The target was a cupin domain-containing protein from Actinomycetota, possibly a single domain of it: MGATLYELAPDAPETRMHMHFGAEEMFFVLSGRPLFRNQQGNEELAPGDFVFCPEGRAGLHTFSNPTEEPAQILAISAGSFPDVVAYPEHGYAWVATRDPDPELLARGGDPGIIARFEIPIE

The starting binder was a nanobody (VHH): QVQLVESGGGLVQSGDSLRLSCTASGRSISNLPVGWYRQAPGKRRELVADILPSGSAVYADSVKGRFTISRDNTKDTVYLQMNSLKPEDTAVYYCNAFDNALHKGYWGKGTQVTVSS

Predicted complex (target, then binder):
């Protein structure tokens, strides 16, 4: 289980729309009014709101901050490694490990990524 | 820390070509997916093209056949060749390098492309 503080600058564009197959995430808004997008569309969030992103397509999401104020979001995640993370708008997925093999990393891949592959663009 | 600097934008006529460059400093981007995005006034930033470290690329439908993304990892540079430009291609073009492990994108400040009819 992990927790990460996301800070979105004023006018921050979307991060990459993605879903996890080995993890689920919850996002709790600490400050600001970030924009959350999933399969249902866009939703402006406010402090005290939270969203749950389960494993798979039901958890497909991204954030942006089309406001003049910064936003802070606490991301809480739970899951297993290896995880598979898919980016349908960019046409790829990758397999992540928490404790990457040094020999795989020495081959010039991204830290913590043991495989990458293409998926259909949506 | 990655700093991305876009260049090559400008004012051109419909049908012209431009080549945009995105050069990284600080940290190498050779192992990161890199995308070109664009934002026209009043619209959200949209993906134009993305290139993986392997060289495999994907394109938005609106630019397929006209734009080509490429990378030169020895220069930490990604290019966008834009041919047969149209007025609807007018936008600020941004480079994005994405660290999948940190789930963090690094953005340049953008370069303006204006295509007059």
């Amino acid at each position: 289980m992990g927790a990460t503080l996301y800070e979105l600058a004023p006018d921050a564009p979307e991060t990459r729309m993605h879903m996890h197959f080995g993890a689920e995430e919850m996002f709790f808004v600490l400050s600001g009014r970030p924009l959350f997008r999933n399969q249902q569309g866009n939703e402006e969030l406010a402090p005290g709101d939270f969203v749950f992103c389960p494993e798979g397509r039901a958890g497909l999401h991204t954030f942006s901050n089309p406001t003049e104020e910064p936003a802070q979001i606490l991301a809480i995640s739970a899951g297993s490694f290896p995880d598979v993370v898919a980016y349908p708008e960019h046409g790829y997925a990758w397999v992540a490990t928490r404790d990457p093999d040094p020999e795989l990393l020495a081959r010039g891949g991204d830290p913590g990524i043991i495989a990458r592959f293409e998926i259909p663009i949506e | 820390q990655v700093q991305l600097v876009e260049s090559g934008g400008g004012l051109v006529q419909s049908g012209d070509s431009l080549r945009l460059s995105c050069t990284a400093s600080g940290r190498s981007i050779s192992n990161l997916p890199v995308g070109w995005y664009r934002q026209a006034p009043g619209k959200r930033r949209e993906l134009v093209a993305d290139i993986l470290p392997s060289g495999s690329a994907v394109y938005a439908d609106s630019v397929k056949g006209r734009f080509t993304i490429s990378r030169d990892n020895t220069k930490d540079t990604v290019y966008l060749q834009m041919n047969s430009l149209k007025p609807e291609d007018t936008a600020v073009y941004y480079c994005n390098a994405f660290d999948n492990a940190l789930h963090k994108g690094y953005w340049g400040k953008g370069t303006q492309v204006t295509v007059s009819s």

The target site comprised strand residues, including Y87, Y92, W94, I113 and R116, and loop residues, including P13, R16 and H90. Numbering is sequential along each chain and follows no antibody scheme. All structures and outcomes were computed, and none was measured. Each candidate carried replacements in the incumbent, the best binder so far.

The first candidate combined V34I, N100G and H103F. V34 had grazed target R16, N100 had hydrogen-bonded to target Y92 and W94, and H103 had touched target H18 and Y87. Compared with the starting design, the set produced much looser predicted binding. No reliable pose emerged; losing the N100 side chain may have contributed.

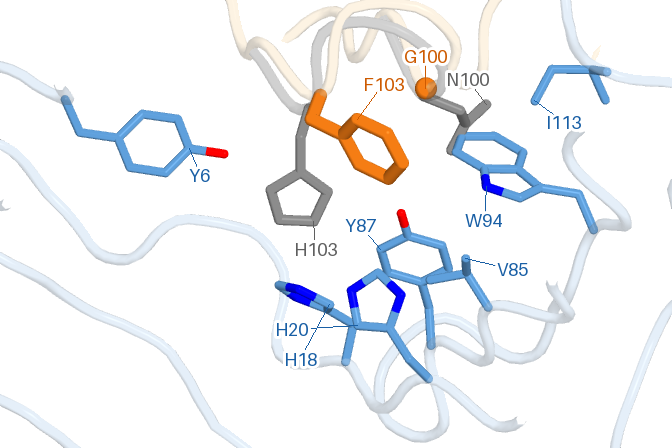
H103F and N100G near target H18, Y87 and W94, with old side chains gray, new ones orange and target residues blue. Only one of the repeated predictions is pictured each time, with dashes for its possible hydrogen bonds; some don't hold up in repeat predictions, and the text doesn't count them.

N100E changed the CDR3 asparagine lying against target Y92, W94 and I113. Predicted binding strength grew, and this candidate became the incumbent. E100 kept that packing and the Y92 hydrogen bond, lost the bond to W94, and formed a salt bridge with target R116. The charge pairing probably outweighed repulsion from nearby target D110.

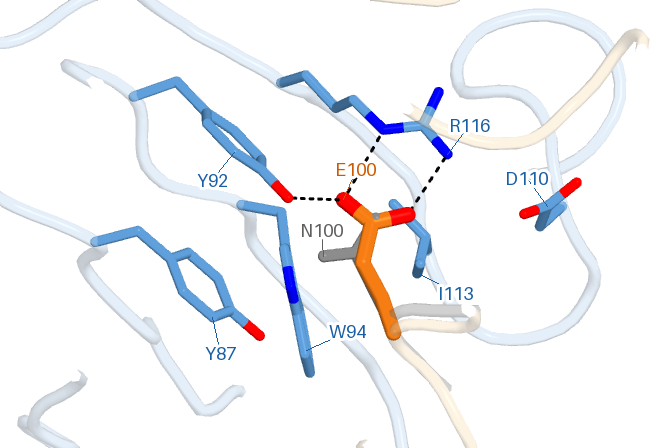
N100E among target Y92, W94, D110, I113 and R116.

G35Y, P53L and V58I altered residues that had, respectively, brushed target R16 and rested on target R116 and I121. The computed verdict was strongly unfavorable. The complex could not be modelled with confidence, so the cause remained unclear, although tyrosine may not have fitted where glycine had been.

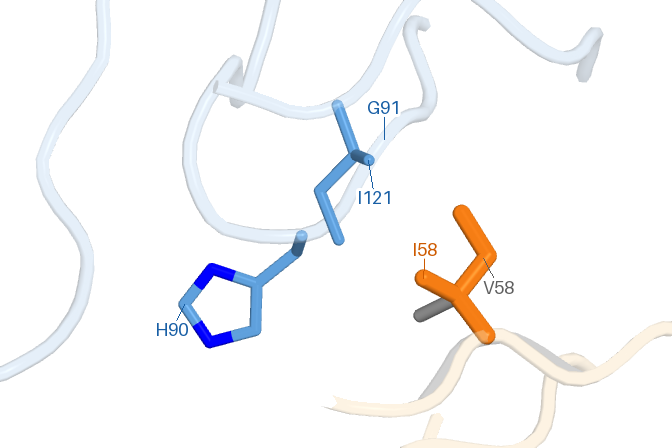
V58I laid onto the earlier pose, beside target H90, G91 and I121.

D50E, V58L and F98L came next. D50 had formed a salt bridge with target R16, V58 had touched target I121, and F98 had lain against target R16 and Y87. The candidate showed reduced predicted binding. Those contacts survived and others appeared, but binder Y37 lost its hydrogen bond to target H90. That loss, or removal of the aromatic ring, may have been responsible.

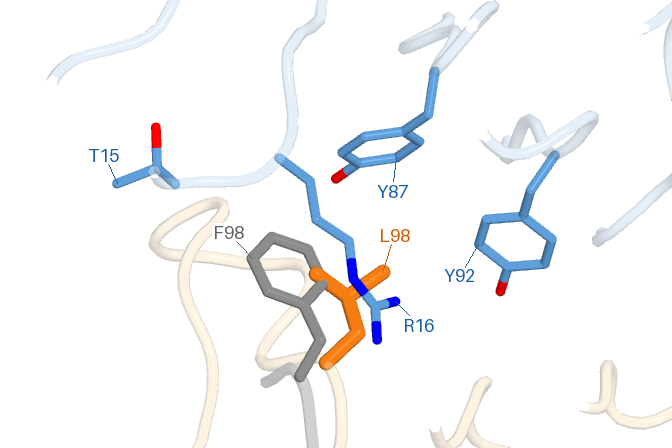
F98L beside target R16, Y87 and Y92.

V58N, A101L and H103D replaced a valine on target I121, an alanine without a steady partner, and a histidine bonded to target Y6. Together they produced tighter predicted binding than the incumbent and were carried forward. N58 added a hydrogen bond to the target H90 backbone, L101 reached target I113, and D103 stayed against Y6 without the bond. Either the new polar contact or the hydrophobic one could explain the gain.

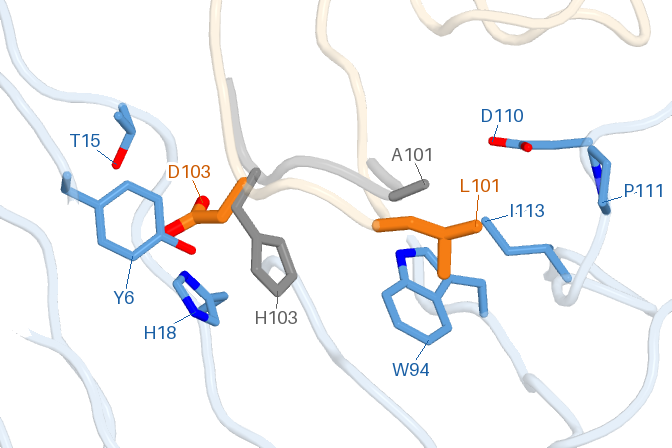
H103D and A101L near target Y6, H18, W94 and I113.

N31H, F98L and D99Y were then combined. N31 had touched target G109 and R116, F98 had met target R16 and Y87, and D99 had lacked a stable contact. Modelled binding strength shrank sharply. L98 additionally reached target Y92 and W94, but the binder shifted, and its S56 and N58 lost hydrogen bonds to target E118 and H90. The added packing apparently did not compensate.

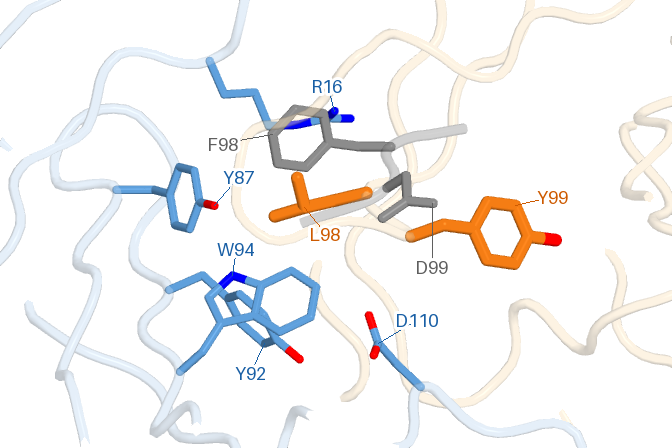
F98L and D99Y near target R16, Y87, W94 and D110.

L32Y changed a CDR1 leucine with no lasting target contact. The predicted verdict was neutral, and the incumbent stayed. The tyrosine likewise found no partner, which probably explained the indifference.

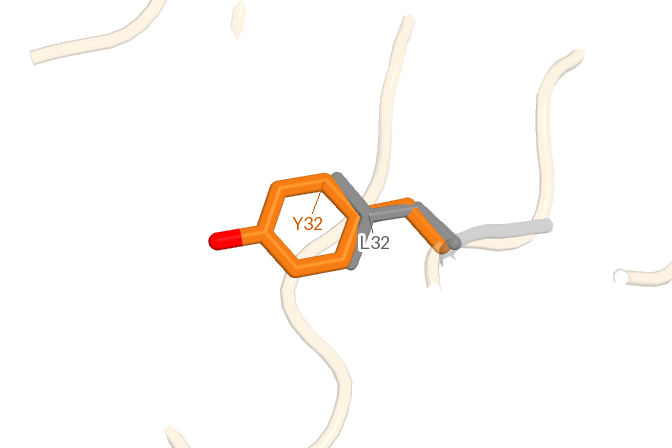
L32Y, with no target residue close enough to be drawn.

The next candidate joined L32Y to N31D and F98Y. L32 had been unengaged, N31 had rested on target G109, and F98 on target R16 and Y87. It showed improved predicted binding and became the incumbent. Y98 kept the ring's packing and added a hydrogen bond to Y87. Target R107 now met binder D31, Y32 and L101 and formed a salt bridge with binder D99. Both the added hydroxyl and a more acidic setting for R107 plausibly helped, but their contributions were not separated.

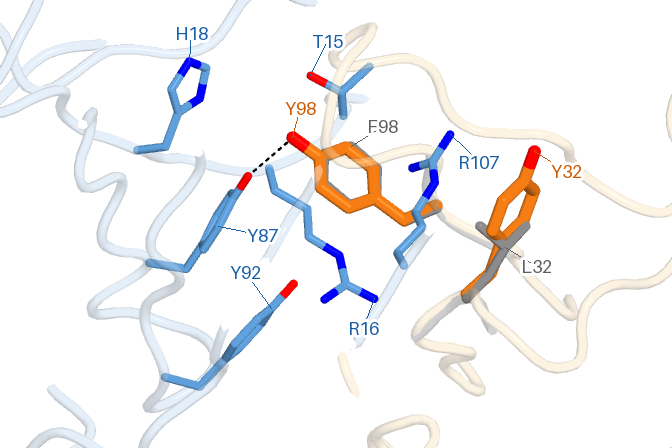
F98Y and L32Y with target R16, Y87 and R107.

G35M added a long side chain where glycine had only skimmed target R16. It produced looser predicted binding than the incumbent. M35 pressed against R16, while binder D50 lost its salt bridge to that arginine and its contact with target H90. Methionine seemed to crowd out a more valuable interaction.

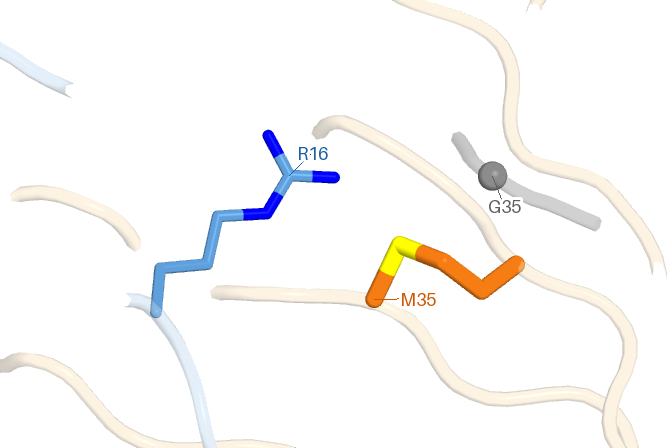
G35M beside target R16.

Y98S removed the ring that had lain against target R16 and Y87 and hydrogen-bonded to the latter. Predicted binding strength fell steeply. Serine retained only the R16 contact, the pose moved, and binder Y32 left target R107. A hydroxyl on so short a side chain presumably could not reach Y87.

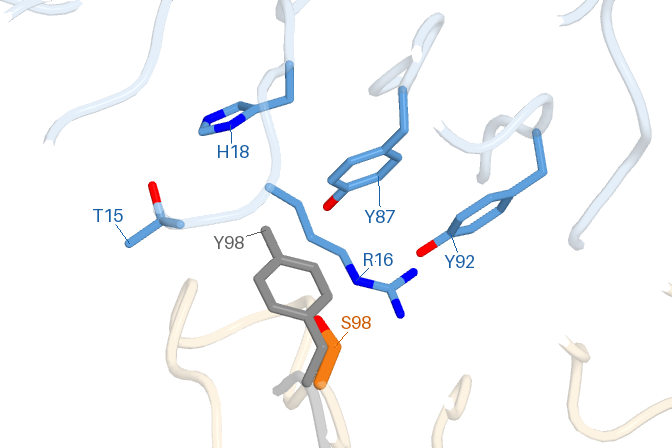
Y98S near target R16, Y87 and Y92.

D50N, L52Y and G105V altered the salt-bridge partner of target R16, a leucine on target Y92, and a glycine grazing target T15. The computed verdict was strongly unfavorable. Y52 and V105 packed against those same neighbors, but N50 offered R16 only a hydrogen bond, and binder D31 and Y32 lost target R107. Neutralizing D50 was a plausible cause, though it was not tested alone.

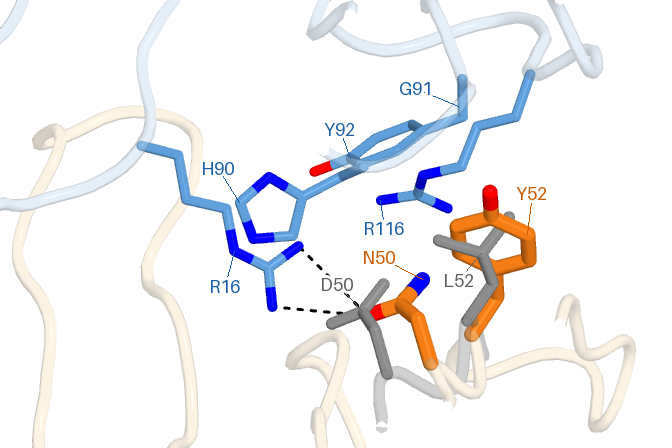
D50N and L52Y near target R16, H90 and Y92.

D31W, N58H and D103E followed. D31 had touched target R107, while N58 and D103 had hydrogen-bonded to target H90 and T15. The candidate showed greatly reduced predicted binding. W31 stayed on R107, but binder D99 and L101 lost it. H58 gave up the H90 bond, and E103 bonded to target H18 and H20 near the like-charged target E25. Any of these disturbances could have contributed.

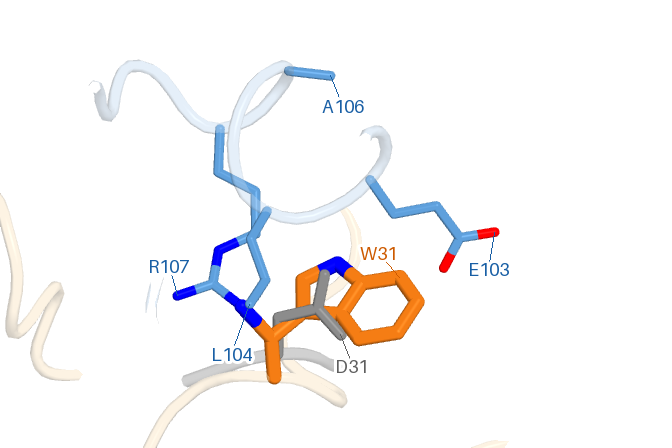
D31W beside target L104, A106 and R107.

Y32R, Y98E and L101P replaced two residues flanking target R107 and the tyrosine bonded to target Y87. Relative to the incumbent, they produced far looser modelled binding. In a shifted pose, E98 paired with target R16 but lost Y87, R32 approached the positive target R116, and P101 scarcely reached target W94 and I113. Lost packing and charge repulsion probably combined.

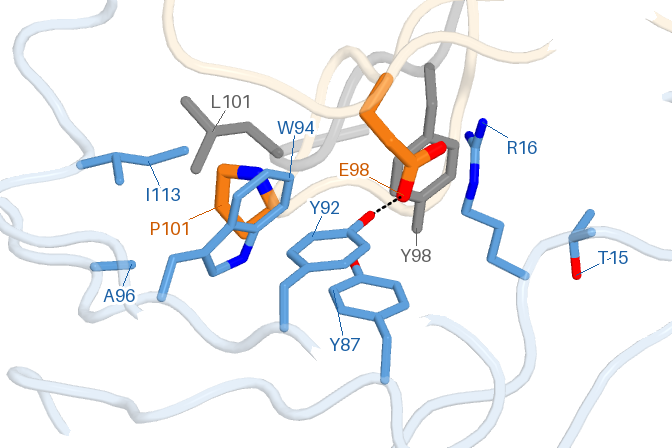
Y98E and L101P near target R16, Y87, W94 and I113.

Y98I put a branched aliphatic side chain in place of the ring on target R16 and Y87. Expected binding strength shrank markedly. I98 touched only R16, and the binder moved, taking its D31 and Y32 off target R107. Hydrophobicity alone thus appeared insufficient at this position.

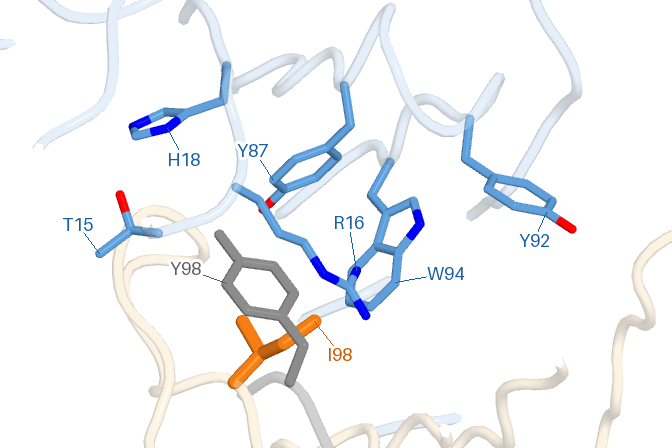
Y98I near target R16, Y87, Y92 and W94.

G35M, S56N and G105R changed two glycines lightly touching target R16 and T15, and a serine hydrogen-bonded to target E118. The predicted verdict was heavily unfavorable. No dependable pose was available to explain it, although G35M had already been detrimental alone.

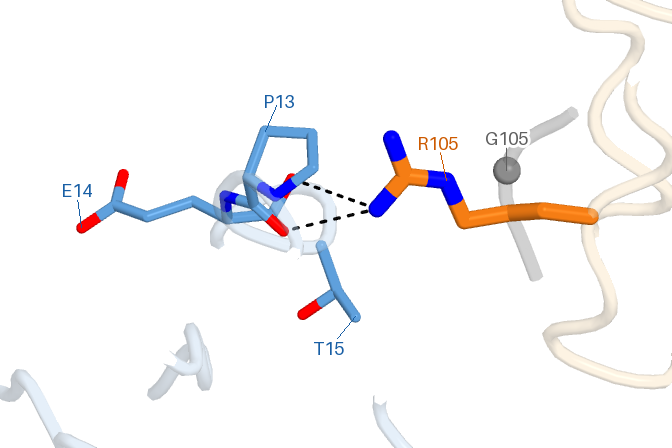
G105R near target P13, E14 and T15.

D31L, Y98R and D99E replaced both aspartates contacting target R107 and the tyrosine on target R16 and Y87. The candidate showed much reduced computed binding. The pose shifted, L31 moved to target G109, E99 had no steady partner, and R98 sat near R16. Repulsion between these arginines and the lost R107 salt bridge were likely contributors.

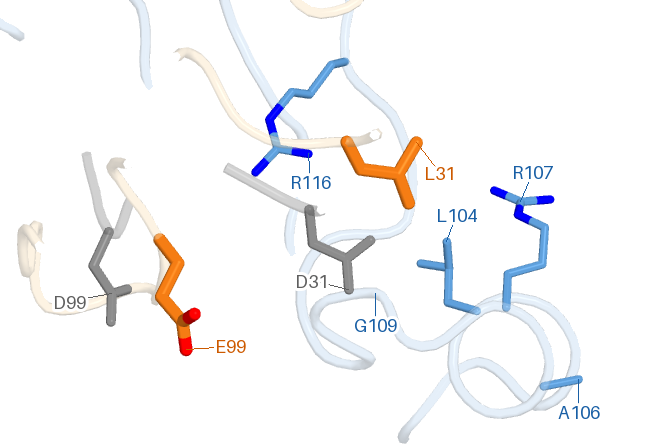
D31L and D99E near target R107, G109 and R116.

The best design carried N31D, L32Y, V58N, F98Y, N100E, A101L and H103D. It had a confidently modelled interface and was predicted to bind far better than the starting design: QVQLVESGGGLVQSGDSLRLSCTASGRSISDYPVGWYRQAPGKRRELVADILPSGSANYADSVKGRFTISRDNTKDTVYLQMNSLKPEDTAVYYCNAYDELLDKGYWGKGTQVTVSS

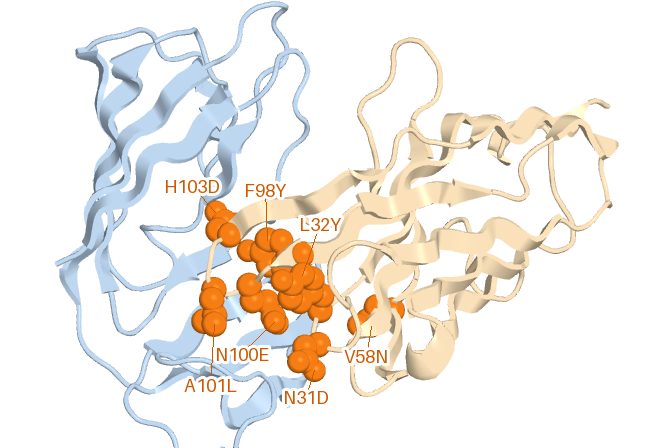
The final complex, with the target pale blue, the binder pale orange and side chains differing from the start as orange spheres.

Overall, the predictions favored an aromatic residue at binder position 98, with tyrosine both lying against target R16 and Y87 and hydrogen-bonding to Y87. They also favored acidic partners for three target arginines: binder D50 for R16, D99 for R107 and E100 for R116. Binder L101 supplied hydrophobic contact with target W94 and I113, D31 and Y32 flanked R107, and N58 bonded to the target H90 backbone, although these replacements helped only as parts of groups. Binder Y37 and S56 provided hydrogen bonds to target H90 and E118, while L52 and P53 covered target Y92 and R116.

The predictions disfavored bulk at binder position 35 and nonaromatic residues at 98. Less certainly, since the evidence came from combined replacements, they argued against altering D50, placing large side chains at 31, or bringing positive charge near the target's arginines.